# A nanobody against a DUF5622 domain-containing protein

The starting design is a nanobody that rests its CDR1 and CDR3 loops against a DUF5622 domain-containing protein from Desulfurococcaceae. Every structure and outcome here is computed, not measured.

Target: MGLKHGKYVYVDRLDGSYVKVRVLNIRFHKKTEEKIDVTNPTRYIVTGTVVSKPPARAIVISIEALPEEVRNLVRSV

Starting nanobody: DVQLVESGGGLVQAGGSLGLSCAASGTIFSFLDVGWYRQAPGKQREMVATSTTGGSTNYADSAKGRFTISRDNAKNTVYLQMNSLKPEDTAVYYCNYRLLVSGGYADDYWGQGTQVTVSS

The predicted pose of the binder on its target:
Amino acid sequence: MGLKHGKYVYVDRLDGSYVKVRVLNIRFHKKTEEKIDVTNPTRYIVTGTVVSKPPARAIVISIEALPEEVRNLVRSV
Amino acid sequence: DVQLVESGGGLVQAGGSLGLSCAASGTIFSFLDVGWYRQAPGKQREMVATSTTGGSTNYADSAKGRFTISRDNAKNTVYLQMNSLKPEDTAVYYCNYRLLVSGGYADDYWGQGTQVTVSS
């Protein structure tokens, strides 16, 4: 199964670094009545990209907003 | 079109309590910074309370110790519990959701507002 509709975000590790993460089947700014379960760890692909400053206008989320399994993966890169 | 619906406003006596809620129909509530703002007639809209996705909260001096912001990500809802209300708390209260991007915030979303009136 290939990846379908997703967005890259930069997860703030709260130590001055950010990890690029792909969030599957999610659209910002799109209204939907369907519940999107962002607590499901399989919705996340944690990349190996770590930066000290995300690209301009990149979406930033706190590591605290992620499910525990995903937080552990983000910390380990 | 993200839609925000406030509820819980009304008339209350000074010293009383009132709980506001704001439900969003949207896909990523847990990724948004949220807040409550208010506007009294003839005044600028002012921040009352905010809550970041990281769990940090911030309160205006006028609200500190009396108001509590909370969020329920499973219900896509932000709450404002207001205790020890004073006539000067009379205002239209708005909820606000913001998407954080590098360099600031992207577009934000506002509710229609709910009137809170505190009688002496």
């Amino acid at each position: 199964m290939g990846l379908k509709h997703g967005k890259y975000v930069y997860v703030d590790r709260l130590d001055g670094s950010y990890v690029k993460v792909r969030v599957l089947n999610i659209r910002f700014h799109k209204k939907t009545e369907e519940k999107i379960d962002v607590t499901n760890p399989t919705r996340y692909i944690v990349t190996g990209t770590v930066v000290s400053k995300p690209p301009a206008r990149a979406i930033v989320i706190s590591i605290e907003a992620l499910p525990e399994e995903v937080r552990n993966l983000v910390r380990s890169v | 079109d993200v839609q925000l619906v406030e509820s819980g406003g009304g008339l209350v006596q000074a010293g009383g309590s009132l709980g506001l809620s704001c439900a969003a129909s949207g896909t990523i509530f847990s990724f948004l910074d949220v807040g409550w703002y208010r506007q009294a007639p003839g005044k600028q809209r002012e921040m009352v309370a905010t809550s970041t996705t990281g769990g940090s909260t911030n309160y205006a001096d006028s609200a500190k110790g009396r108001f509590t912001i909370s969020r329920d990500n499973a219900k896509n809802t932000v709450y404002l519990q207001m205790n020890s209300l004073k006539p000067e708390d009379t205002a239209v209260y708005y909820c606000n959701y913001r998407l954080l991007v590098s360099g600031g915030y992207a577009d934000d979303y506002w509710g229609q507002g709910t009137q809170v009136t505190v009688s002496s």

Numbering is sequential along each chain. In CDR1, T27, I28 and F31 lie against target I36, I26, F28 and I61. In CDR3, L99 to S102 follow target residues 54–60, held partly by backbone hydrogen bonds. Each trial makes replacements in the nanobody's parent sequence, the best design so far.

## CDR1 and CDR2

F31 in CDR1 packs against target I26, F28 and I61. Should F31W be avoided? No, it boosts predicted binding and enters the parent sequence. W31 keeps target I61 and trades the others for V9, V23 and V38, so the larger ring probably fills this hydrophobic patch better.

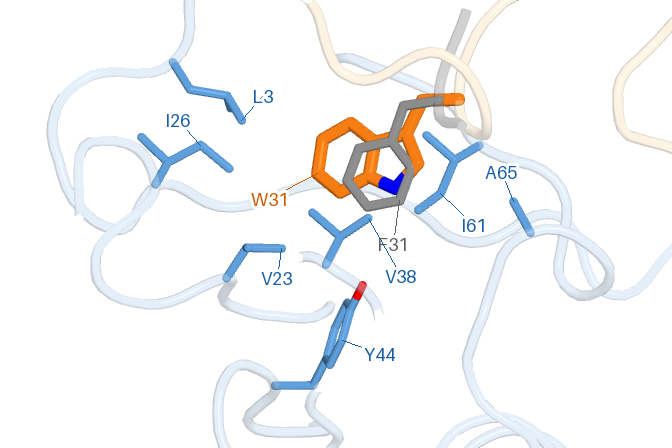
F31W near target V23, V38 and I61, with the old side chain gray, the new one orange and target residues blue. Here and below, any dashes link polar atoms that lie close in one sampled model; the description keeps to bonds found in a majority of the models.

T53 in CDR2 only grazes target S62 and E64. If the binder carried T53S, would predicted binding get stronger? No, it would stay about the same, so T53 remains. Serine brushes target S62 and A65, and the lost methyl group seems to contribute little.

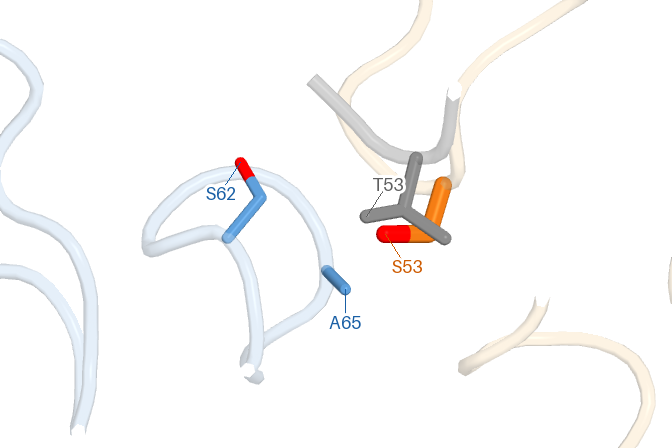
T53S beside target S62 and A65.

Is T53A, which also removes the hydroxyl from that light contact, a good idea or a bad one? Neither: predicted binding holds steady, and the parent is kept. Alanine just reaches target A65, suggesting the hydroxyl is dispensable too.

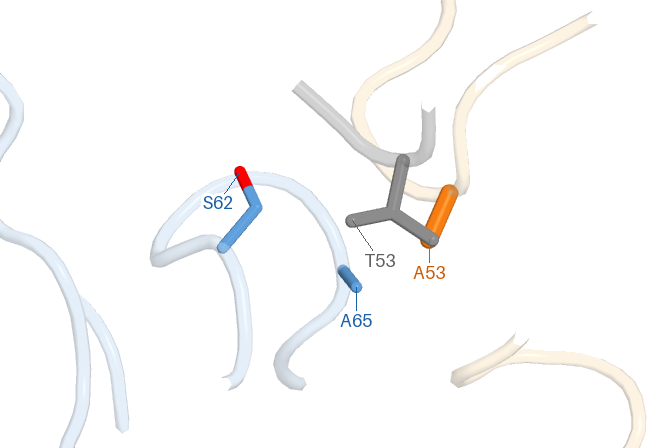
T53A beside target S62 and A65.

W31 sits against target V9, V23, V38 and I61. How would you describe the impact of W31Y? Strongly negative, by prediction, so W31 stays. No reliable pose emerges, but a smaller ring with a polar tip may suit this nonpolar patch poorly.

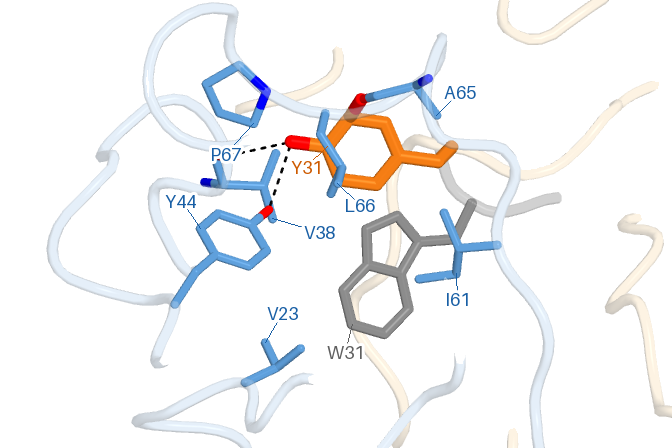
W31Y near target V23, V38, Y44 and I61.

## CDR3 and the CDR1 patch

S102 in CDR3 touches target P54 and A56, hydrogen-bonds to the P54 backbone and pairs its own backbone with R57 and A58. Should S102M be avoided? Yes, predicted binding drops. Methionine keeps the pairing and adds packing on target P55 and V60, which apparently cannot make up for losing serine's small size and hydrogen-bonding hydroxyl.

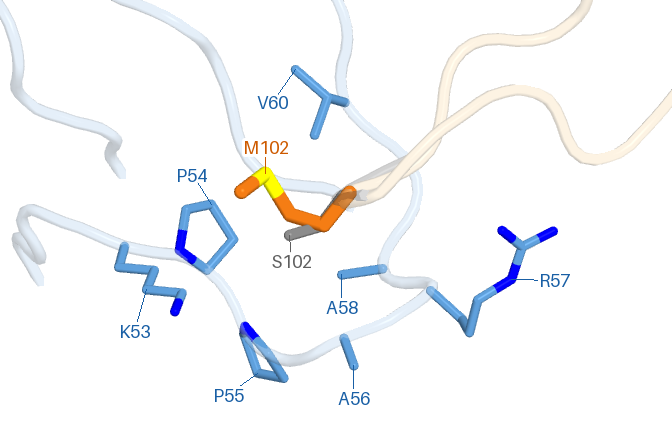
S102M among target P54, P55, A56 and V60.

V101 lies against target R57, A58 and I59. Would V101R strengthen predicted binding? Yes, and it is carried forward. Arginine keeps those contacts and hydrogen-bonds to the target's R57 backbone, while binder Y105 settles against R57. These gains probably outweigh the packing lost elsewhere, on target I36, A56 and V60.

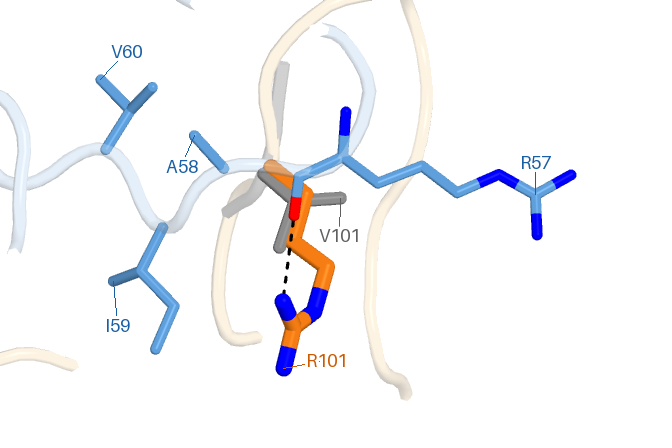
V101R beside target R57, A58 and I59.

G26 in CDR1 skims target H29, while W31 rests on target V9, V23 and I61. Is G26Y/W31Y a good idea or a bad one? A bad one: predicted binding falls sharply, and the pair is discarded. Y26 packs along target F28, H29 and K30, with hydrogen bonds to the backbone there. Y31 meets target F28 and I61 and hydrogen-bonds to Y44, but leaves V9 and V23. W31Y is the likely cause, given its earlier result alone, and the effect of G26Y remains unknown.

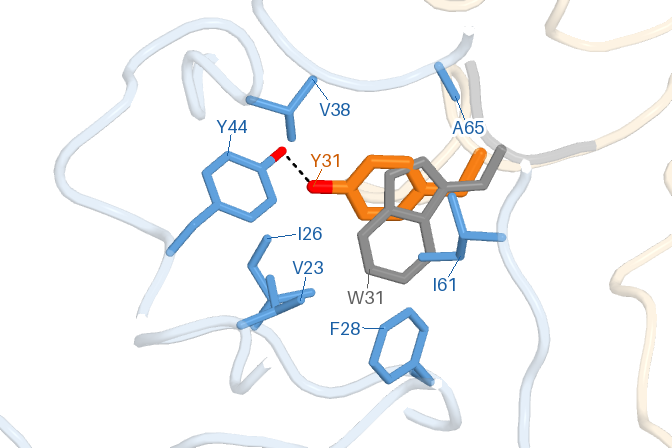
W31Y from the G26Y/W31Y pair, near target V23, F28, Y44 and I61.

L100 now holds target V60 only through a backbone hydrogen bond. What is the impact of L100N? Positive, by prediction, and it joins the parent sequence. The backbone bond persists, and binder I28 regains target I36. The local contacts do not explain the gain, though a polar side chain may suit a position where leucine has little to pack against.

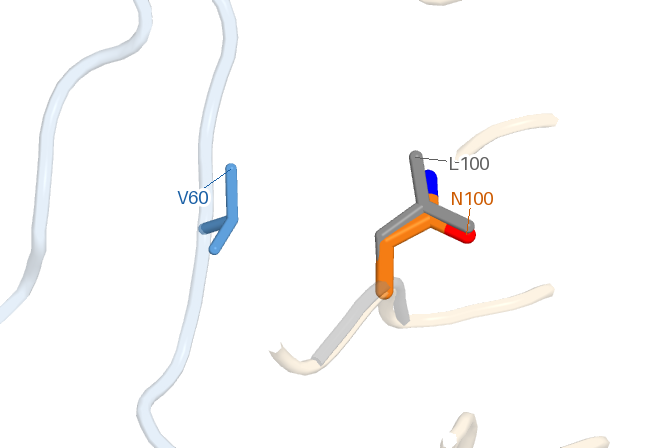
L100N beside target V60.

## CDR2 and the target's 54–60 segment

S56 in CDR2 has no lasting contact with the target. Should S56R be avoided? Not necessarily; it is predicted to be neutral, and S56 stays. Arginine finds no steady partner either, so its charge probably goes unused.

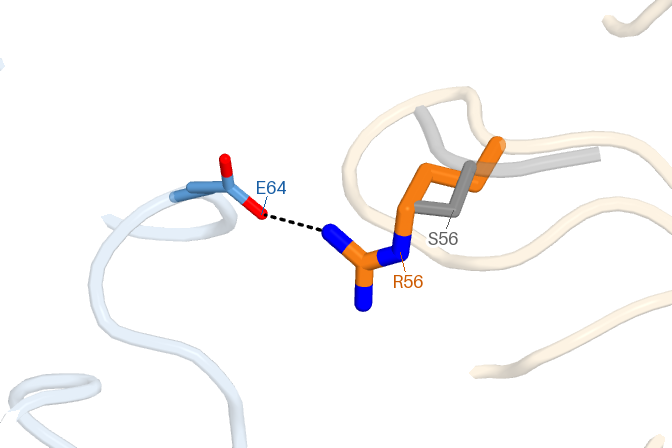
S56R with target E64.

R101 packs on target R57, A58 and I59 and hydrogen-bonds to the R57 backbone. Would reverting it with R101V strengthen predicted binding? No, it would weaken greatly, so R101 stays. Valine keeps the packing, but the hydrogen bond and binder Y105's contact with target R57 disappear. Packing alone seems insufficient here.

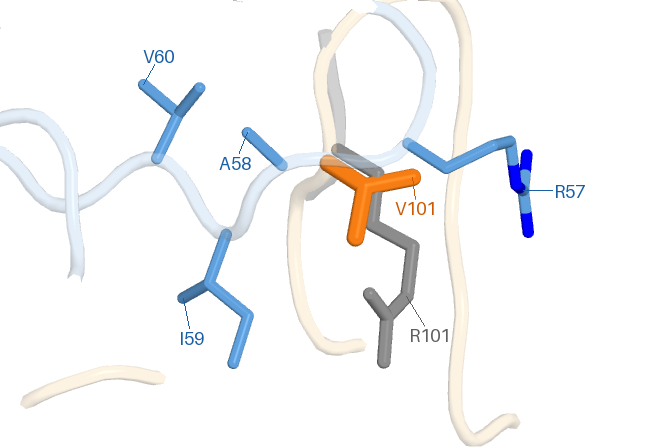
R101V beside target R57, A58 and I59.

Y105 in CDR3 leans on target R57. Is Y105F a good idea or a bad one? Neither, really: predicted binding holds steady, and the parent is unchanged. Phenylalanine makes the same contact, so the hydroxyl appears unnecessary.

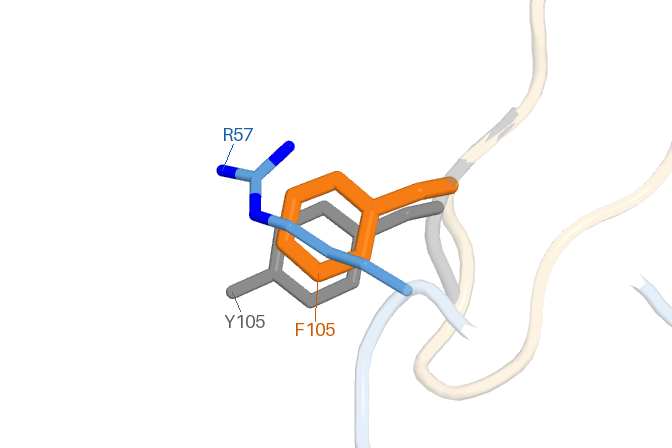
Y105F beside target R57.

S102 still touches target P54, bonds to its backbone and pairs with R57 and A58. What is the impact of S102L? Strongly negative, by prediction, and it is dropped. The complex has no dependable pose. Like methionine, leucine is bulkier than serine and lacks its hydroxyl, and either difference could matter.

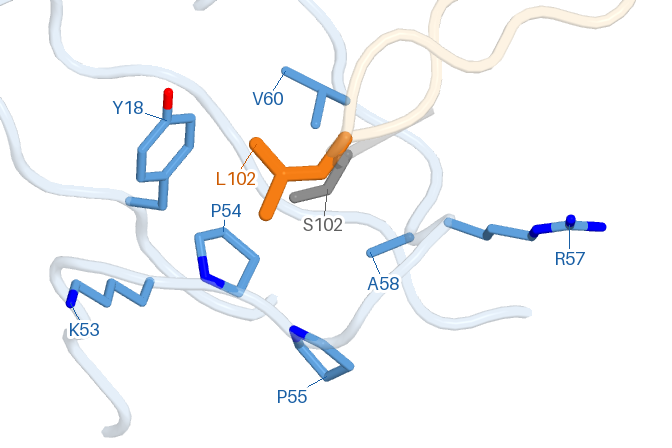
S102L near target P54, P55, R57 and V60.

N100 pairs its backbone with target V60. Should N100R be avoided? Not necessarily; the prediction is neutral, so N100 remains. Arginine keeps the pairing, packs on target V60 and forms a salt bridge with D12, while binder I28 loses target I36. An exposed salt bridge competes with water, which may limit its value.

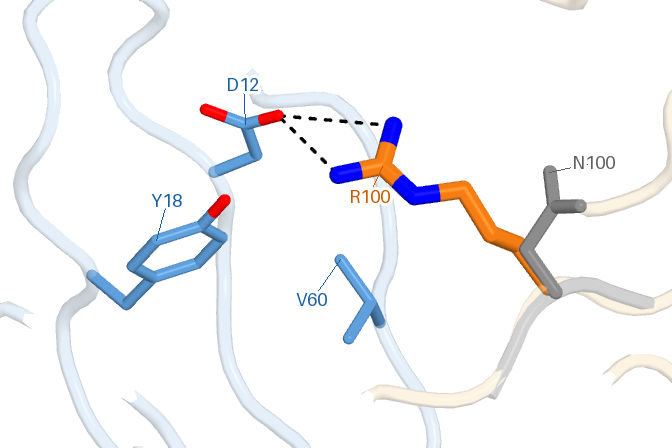
N100R near target D12 and V60.

## Around the hydrophobic patch and target R57

W31 covers target V9, V23, V38 and I61, and Y105 rests on target R57. Would W31R/Y105F strengthen predicted binding? No, it would weaken greatly, and neither replacement is kept. No trustworthy pose is found. Since Y105F alone is neutral, the likely cause is W31R, which puts a charge where the target is nonpolar.

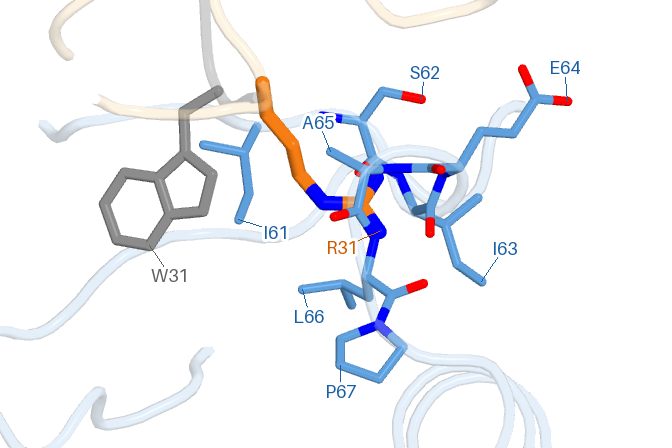
W31R from the W31R/Y105F pair, laid onto the earlier design's pose near target I61, E64 and A65.

S30 in CDR1 lightly touches target V38 and A65. Is S30W a good idea or a bad one? Neither: predicted binding barely moves, so S30 stays. W30 packs on target T39, W31 hydrogen-bonds to target Y44 and T53 meets target A65. Binder I28, however, loses target I36 and V38, so gains and losses may cancel.

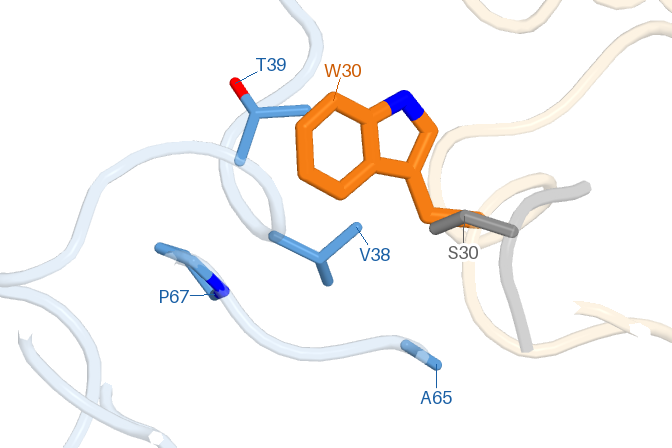
S30W near target V38, T39 and A65.

R101 lies along target R57, A58 and I59, bonded to the R57 backbone. What is the impact of R101E? Strongly negative, by prediction, so arginine is retained. Glutamate touches target R57 and I59 but loses A58 and the hydrogen bond. Although its charge complements R57, it cannot donate to a backbone carbonyl, a shortcoming it shares with valine that probably matters more.

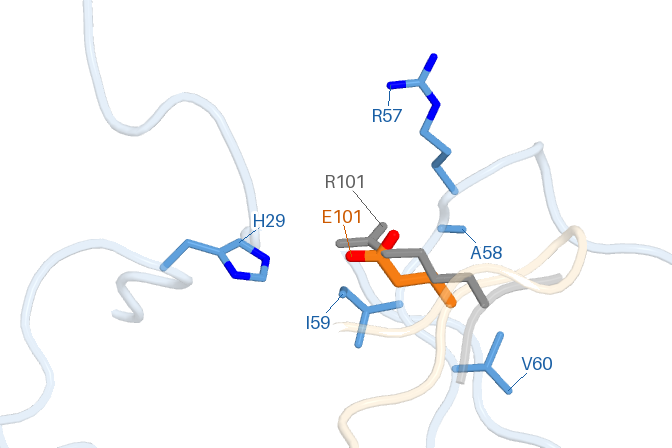
R101E beside target R57, A58 and I59.

G26 has no steady target contact, and T53 grazes target S62 and A65. Should G26S/T53S be avoided? No, the pair boosts predicted binding, and both enter the parent sequence. S26 has no steady partner, and S53 only brushes target S62, E64 and A65. Elsewhere, T27 gains target D37 and W31 hydrogen-bonds to target Y44, hinting at a subtle shift in CDR1. T53S was neutral in an earlier parent, but G26S is untested alone, so neither can take the credit.

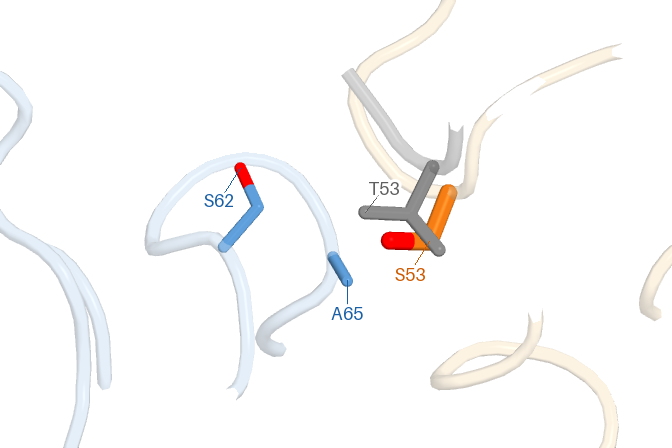
T53S from the G26S/T53S pair, beside target S62 and A65.

Y105 still packs against target R57. Would Y105L strengthen predicted binding? No, it would stay about the same, and Y105 is kept. Leucine hardly reaches target R57, while S102 shifts its hydrogen bonding from the target's P54 backbone to that of P55, R57 and A58. The aromatic contact therefore seems optional.

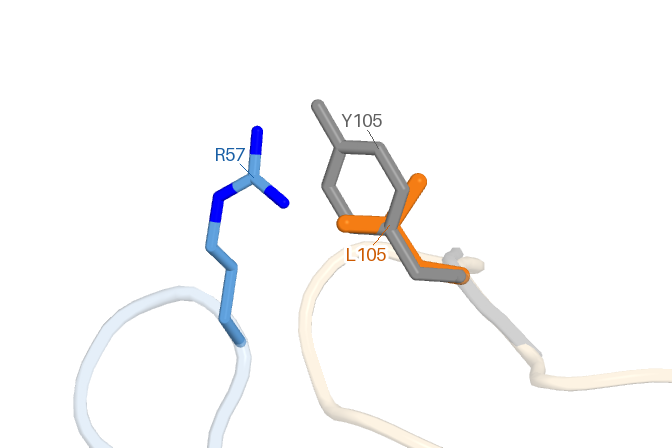
Y105L beside target R57.

## The whole interface

The best design carries G26S/F31W/T53S/L100N/V101R. It is predicted to bind far better than the starting nanobody, with a confidently modelled interface.

Final nanobody: DVQLVESGGGLVQAGGSLGLSCAASSTIFSWLDVGWYRQAPGKQREMVATSTSGGSTNYADSAKGRFTISRDNAKNTVYLQMNSLKPEDTAVYYCNYRLNRSGGYADDYWGQGTQVTVSS

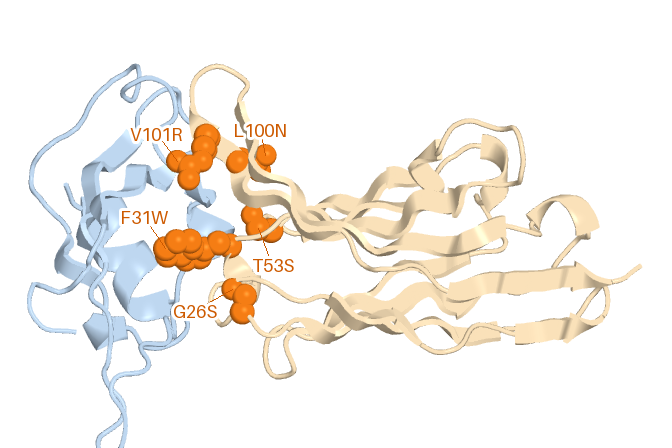
The whole final complex, with the target pale blue, the binder pale orange and side chains that differ from the start as orange spheres.

The predictions favor two anchoring regions. In CDR1, tryptophan at 31 covers target V9, V23, V38, I59 and I61 and hydrogen-bonds to Y44, supported by T27 and I28 on the target's 36–38 loop. In CDR3, L99 packs on target I59, while positions 100 and 102 pair their backbones with the target's 57–60 stretch. Position 100 does better with polar asparagine or arginine than with leucine. Position 101 favors arginine, which both packs and bonds to the target's R57 backbone, and 102 favors a small, hydrogen-bonding serine.

Binder positions 30, 53, 56 and 105 tolerate the replacements tried, and serines at 26 and 53 are favored as a pair. The predictions argue against tyrosine or arginine at 31, valine or glutamate at 101, and bulky hydrophobic side chains at 102.